The target is a DUF4406 domain-containing protein, with this sequence: MKAMLSQPMGGKSDVEIVETRERAIAVLESKGYEVVNTLFTDEWYSSKSMAERGVVQVPLCFLAKSLENMSLCDAVYYCKGWEYARGCKIEHDAAVAYGLKIIYEEEN

The starting design was a 71-residue minibinder: STLREQLQRAQEEFAQMKVEFADFLAEFRSQSPNGPDAFDFADVDGMKRYYQSKIKDLAEEIAELKRLIAQ

Structure prediction before any mutation:
């Protein structure tokens, strides 16, 4: 089973971002999920490749890759605050519409 | 265009990309965590990588142009 994280970032400290990610990974692994690595290391997402393909809306291109990564997953884990982040909201709508397992970070 | 003109354009673009990257980071840091349409992972990790890649490519182009001019 594979899972992806949906993590809001805006206004959060680097320490908070890392700690939230580590907790989410631990929860998912305890449930038997392999967490999908979402780093944008593929040459397809280099600035040169994007320019050659005529990409105008660069953040939207990265969201498209996030949705592609979600296609590999059985579940998506939503970190606290996801409902305010533009990309997380779109990913949540997609997960609901296509019937993925949805896991929410616990409030405690 | 001449090699010197190409070098000047690359140097200007390099300086402009550094400004844009700094502006992006400032925007990211200034967002309210529960504000509307806040950035997510794809916004931040993707855009940081995009700017870093572009700045690196321009630095390499500048170095090569300087080498060609020195021949």

The site had three main parts: a target loop from Gln7 to Gly11, a stretch around target Tyr84 and Arg86, and a surface running from target Phe40 past Ser47 to Phe62. The binder met the first two largely through the loop between its helices, and laid its second helix across the third.

Every structure and effect on binding here comes from computation, not experiment. Each step made one or two swaps in the baseline, meaning the best binder up to that point.

## Step 1: S53A

The S53A swap was predicted to hurt binding badly. Ser53, on the binder's second helix, had formed a hydrogen bond with target Ser47, and alanine lacks the necessary hydroxyl. The variant could not be placed reliably on the target, so blaming the missing hydroxyl is only an inference. Serine stayed.

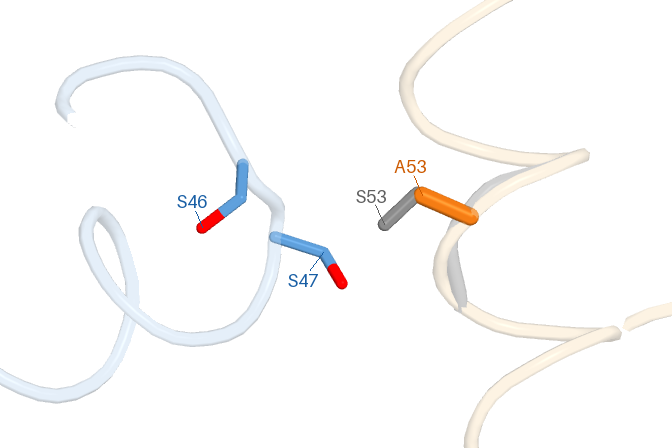
S53A overlaid on the baseline pose near target Ser46 and Ser47, with the old side chain in gray, the new one in orange and target residues in blue. Only one of the repeated predictions is pictured each time, with dashes for its possible hydrogen bonds; some don't hold up in repeat predictions, and the text doesn't count them.

## Step 2: F41D/D57G

With F41D/D57G, the modelled hold on the target became far looser, and no dependable binding arrangement emerged. Binder Phe41, at the start of the second helix, had rested against target Met9, Arg21 and Thr38, while binder Asp57 only grazed target Ser47 and Lys48. Trading a well-packed ring for a small charged group seems the likelier cause, though the swaps were not separated. Both were dropped.

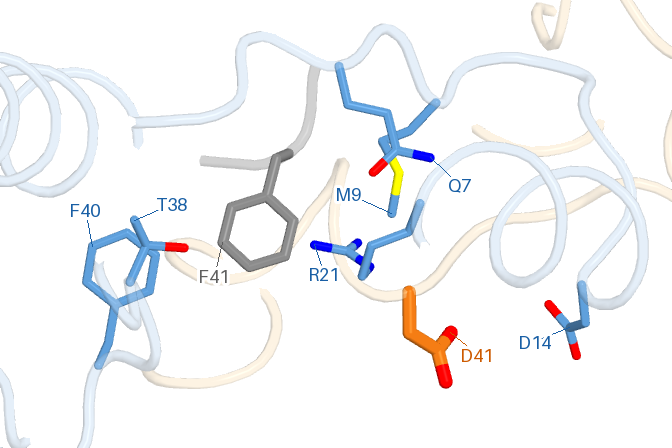
F41D overlaid on the baseline pose, with target Gln7, Met9, Arg21 and Thr38 nearby.

## Step 3: G35K/K54L

G35K/K54L left the design about as good a binder, by prediction. In the binder's loop, Lys35 brushed target Tyr84 as lightly as glycine had. On the second helix, Leu54 kept lysine's contact with target Ser47 and added a backbone-mediated hydrogen bond to it, while binder Pro33 lost touch with target Gly11. Neither swap was kept.

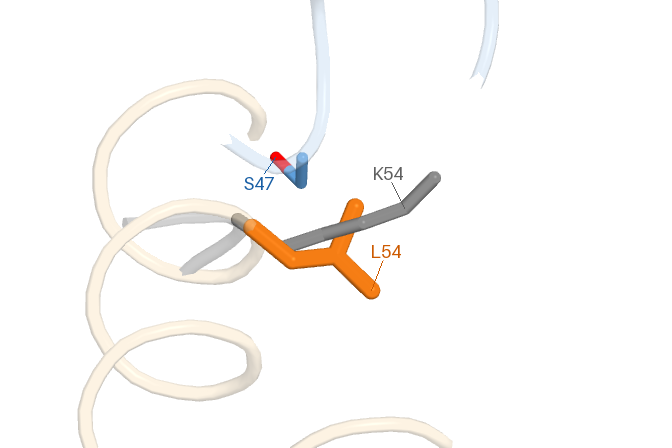
K54L beside target Ser47.

## Step 4: N34R

N34R stabilized the computed complex. Asn34 in the binder's loop had leaned on target Tyr84, and arginine preserved that contact while adding a hydrogen bond. A longer polar side chain may reach the tyrosine more comfortably. Although binder Pro33 slipped away from target Gly11, this variant became the baseline.

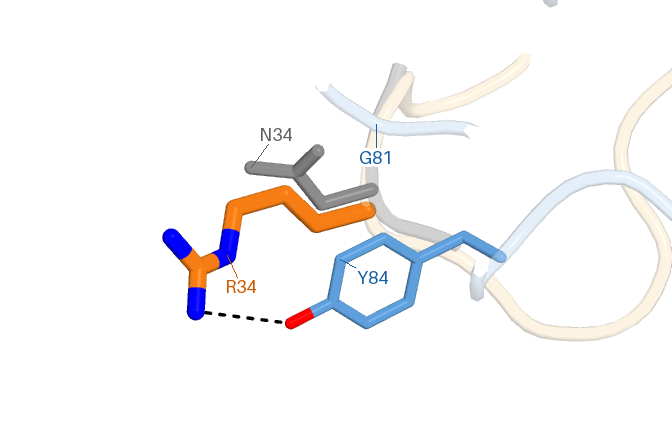
N34R with target Gly81 and Tyr84.

## Step 5: R34E

Putting R34E into the new baseline left its predicted grip essentially unchanged. Binder Glu34 still lay against target Tyr84, but without the hydrogen bond. This suggests that neither that bond nor the positive charge was essential, and that side-chain reach mattered more. Arginine was retained.

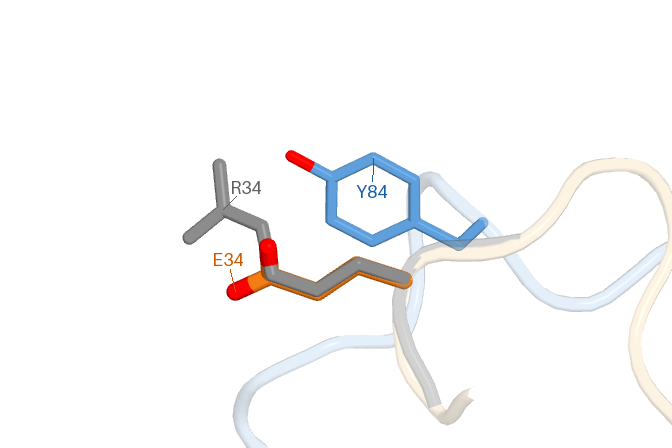
R34E next to target Tyr84.

## Step 6: R49F

Predicted binding increased with R49F. Arg49, on the binder's second helix, had touched target Leu39 and Phe40, whereas phenylalanine settled against target Phe40, Thr41, Asp42, Tyr45 and Ser46. A flat, rigid ring probably fits this partly aromatic loop better than a flexible charged chain.

Nearby, binder Ser53 exchanged its hydrogen bond to target Ser47 for contact with target Ser46, and binder Pro33 returned to target Gly11. Phe49 joined Arg34 in the baseline.

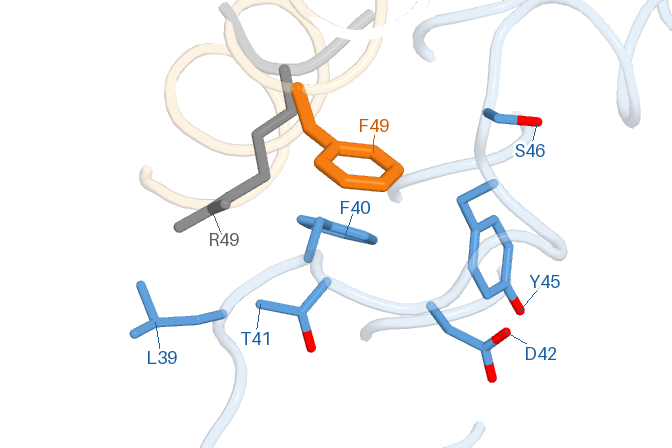
R49F among target Leu39, Phe40, Thr41, Asp42, Tyr45 and Ser46.

## Step 7: R34E/F41E

The R34E/F41E pair sharply reduced computed binding and was discarded. Binder Glu41 kept the backbone hydrogen bond to target Gln7 and the contact with target Met9, and even formed a salt bridge with target Arg21. However, the ring's packing against target Thr38 and Leu39 disappeared, and binder Ala42 and Asp45 lost contacts around target Phe40.

Binder Glu34 now only skimmed target Tyr84. Since R34E alone had been neutral on the previous baseline, F41E was probably responsible, with a salt bridge making a poor substitute for hydrophobic packing.

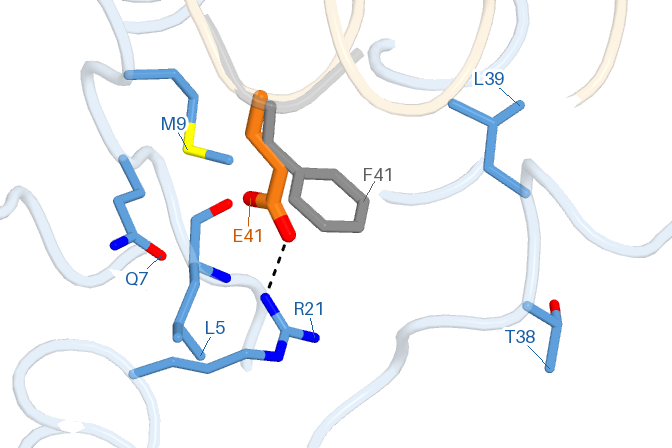
F41E with target Gln7, Met9, Arg21, Thr38 and Leu39.

## Step 8: G35S

G35S gave a looser predicted hold. Binder position 35 made only glancing contact with target Tyr84 before and after. Around it, binder Gln31 gained a backbone hydrogen bond to target Gly11, while binder Pro33 lost its contact there. Serine may restrict a loop shape that glycine allows, but the contacts offer no clear explanation. The baseline was unchanged.

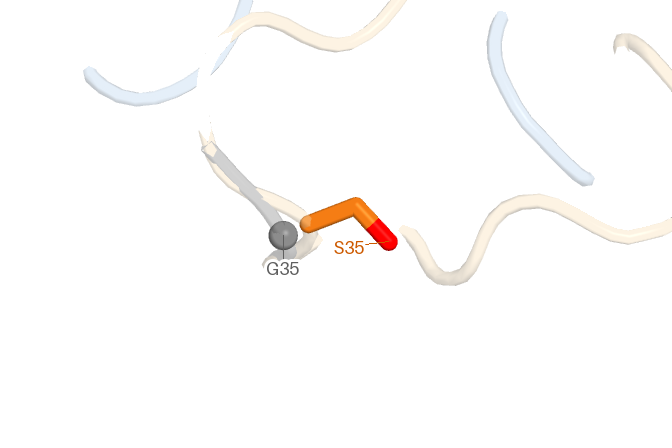
G35S, with no target residue near enough to be shown.

## Step 9: F41Q/M47I

F41Q/M47I made for a much weaker binder in the model. Binder Gln41 held on to target Gln7 and Met9 and hydrogen-bonded to target Thr38, but gave up packing against target Arg21 and Leu39. Further along the helix, binder Met47 had reached target Val58 and Phe62, while the shorter, branched isoleucine touched target Pro59 instead.

Binder Asp45 also lost contacts with target Leu39 and Phe40, although binder Asp40 gained a hydrogen bond to the backbone of target Cys88. Losing the ring again looks costly, but either swap could have contributed, and neither was kept.

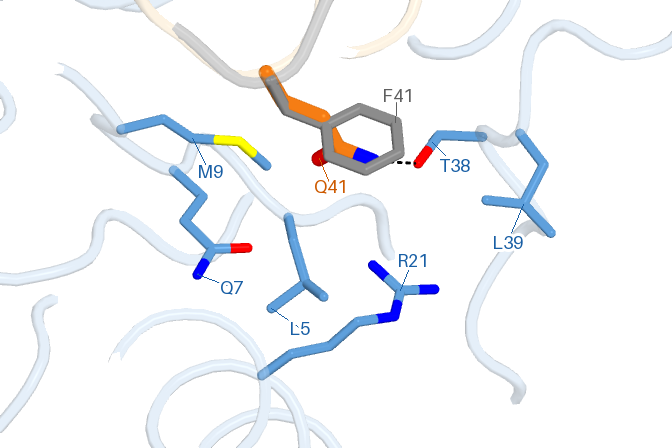
F41Q surrounded by target Gln7, Met9, Arg21, Thr38 and Leu39.

## Step 10: F49L

F49L strongly destabilized the predicted complex, leaving no trustworthy placement for the binder. Leucine is hydrophobic too, but lacks the broad face that binder Phe49 had presented to the target loop from Phe40 to Ser46. With both arginine and leucine faring worse, this position seems to reward aromatic shape. Phenylalanine stayed.

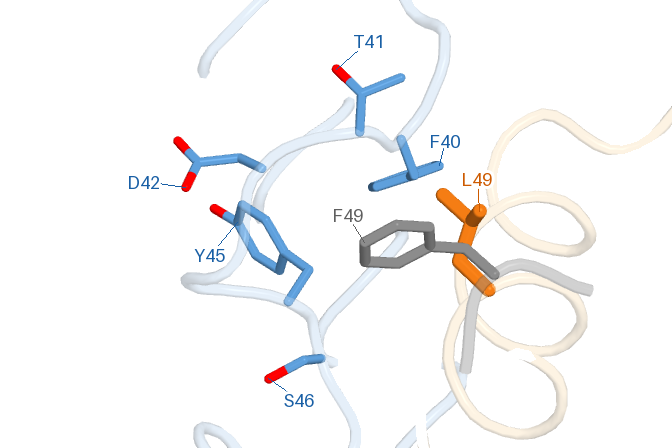
F49L overlaid on the baseline pose beside target Phe40, Thr41, Asp42, Tyr45 and Ser46.

## Step 11: F39P

Introducing F39P greatly loosened the expected grip, and the bound arrangement became uncertain. Phe39 in the binder's loop had rested on target Arg86 while pairing its backbone with that of target Met9. Proline removes the aromatic ring, lacks an amide hydrogen and constrains the chain, any of which could explain the loss. The swap was dropped.

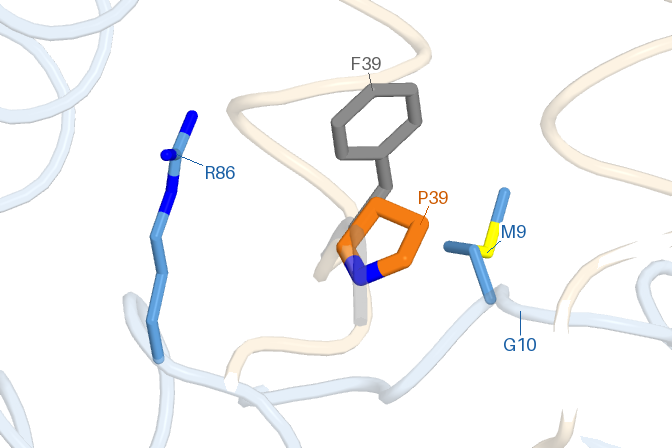
F39P with target Met9, Gly10 and Arg86.

## Step 12: F28W/G35S

Computed binding rose with F28W/G35S. On the binder's first helix, Phe28 had contacted target Met9, Gly10 and Ile17 and made a backbone hydrogen bond with target Gly11. Tryptophan, whose larger ring carries an NH donor, kept the Met9 and Ile17 packing and hydrogen-bonded to the Met9 backbone. Binder Gln31 now paired with target Gly11, while binder Ser35 hardly met target Tyr84.

Because G35S alone had set this same baseline back, tryptophan most likely supplied the gain. Both swaps were carried forward.

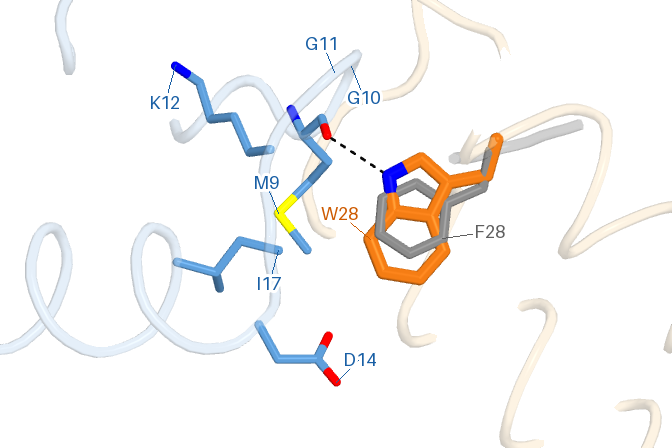
F28W near target Met9, Gly10, Gly11 and Ile17.

## Step 13: A38Y

The A38Y swap was roughly neutral for predicted binding. Ala38 in the binder's loop had made backbone hydrogen bonds with target Tyr84 and Arg86. Tyrosine kept the second, spread over target Pro8, Gly10, Tyr84 and Ala85, and bonded to the Gly10 backbone.

Among other shifts, binder Trp28 stopped packing against target Met9, and binder Gln31 and Arg34 lost their hydrogen bonds to the target. Gains and losses apparently cancelled, and alanine remained.

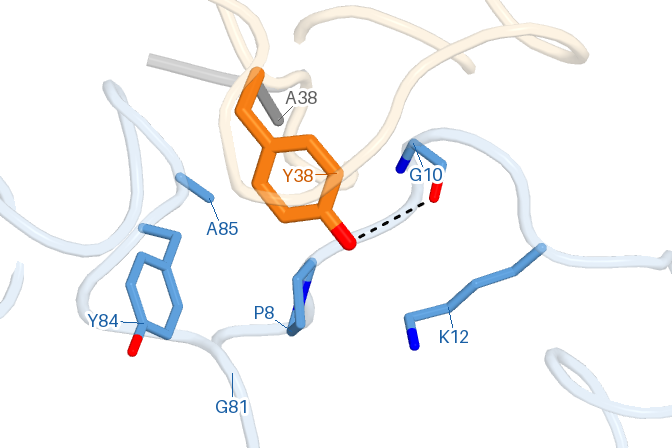
A38Y among target Pro8, Gly10, Tyr84 and Ala85.

## Step 14: F41P

After F41P, the modelled hold was far looser, with no convincing fit to the target. Proline cannot reproduce the packing of binder Phe41, and it may also disturb that residue's backbone hydrogen bond with target Gln7. This swap isolated position 41, though it could not separate the ring's role from the backbone's. It was not kept.

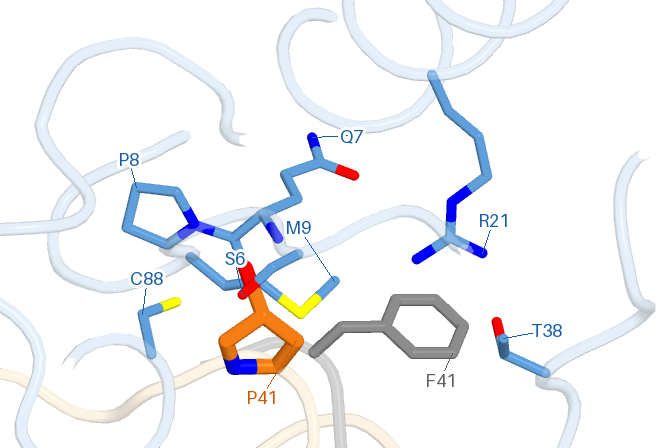
F41P with target Gln7, Pro8, Met9, Arg21 and Thr38.

## Step 15: V44F

V44F produced a much weaker predicted binder and was set aside. Valine and phenylalanine at this second-helix position both touched target Met9, but contacts changed elsewhere. Binder Asp37 and Ala38 lost their backbone hydrogen bonds to target Tyr84, and Asp37 lost its salt bridge to target Lys89. New contacts from binder Trp28 and Pro36 did not make up the difference. The extra bulk may have nudged the binder's loop out of place.

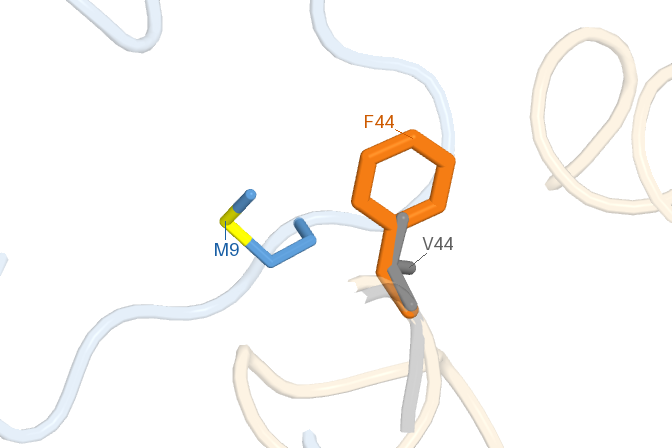
V44F beside target Met9.

## Step 16: K54F

Adding K54F to the baseline left its computed grip about the same. Binder Phe54 lay against target Ser47 just as lysine had, with no new partners. A small polar neighbour presumably offers a ring little to bury itself against, and lysine was retained.

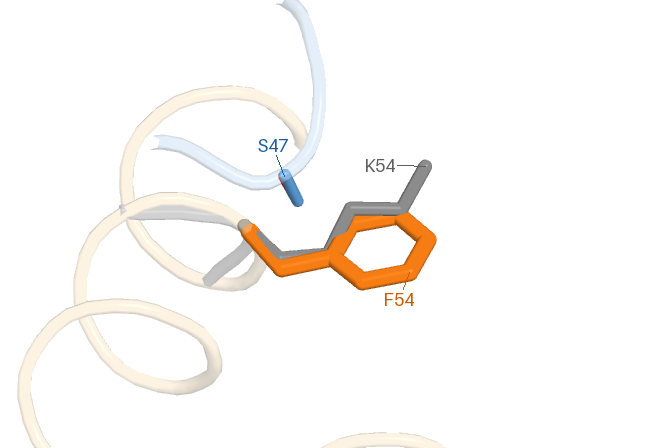
K54F next to target Ser47.

## The best design and what the target wants

The best design came from step 12 and carried F28W/N34R/G35S/R49F. It was predicted to bind far better than the start, with a confidently modelled interface.

Its sequence was: STLREQLQRAQEEFAQMKVEFADFLAEWRSQSPRSPDAFDFADVDGMKFYYQSKIKDLAEEIAELKRLIAQ

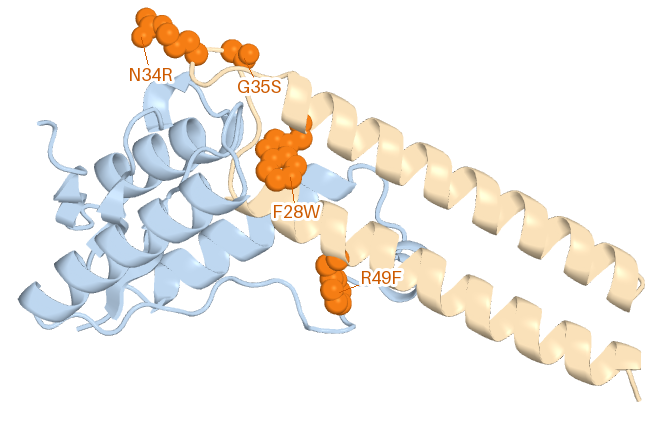
The whole final complex, with the target in pale blue, the binder in pale orange and the F28W/N34R/G35S/R49F side chains as orange spheres.

The predictions favor three aromatic anchors on the binder: tryptophan at 28 against target Met9 and Ile17, phenylalanine at 41 among target Met9, Arg21, Thr38 and Leu39, and phenylalanine at 49 on the target loop from Phe40 to Ser46. They also favor a binder loop whose residues 37 to 39 can pair their backbone with target Tyr84, Arg86 and Met9.

In supporting roles, the preferred binder residues were a long polar side chain at 34, a compact valine at 44 and serine at 53. Larger or more hydrophobic residues at 38 and 54 brought no predicted benefit, and Ser35 showed no advantage of its own. The models argue against proline at 39 or 41, leucine at 49, a bulky ring at 44, alanine at 53 and, judging from paired swaps, polar or charged replacements for Phe41.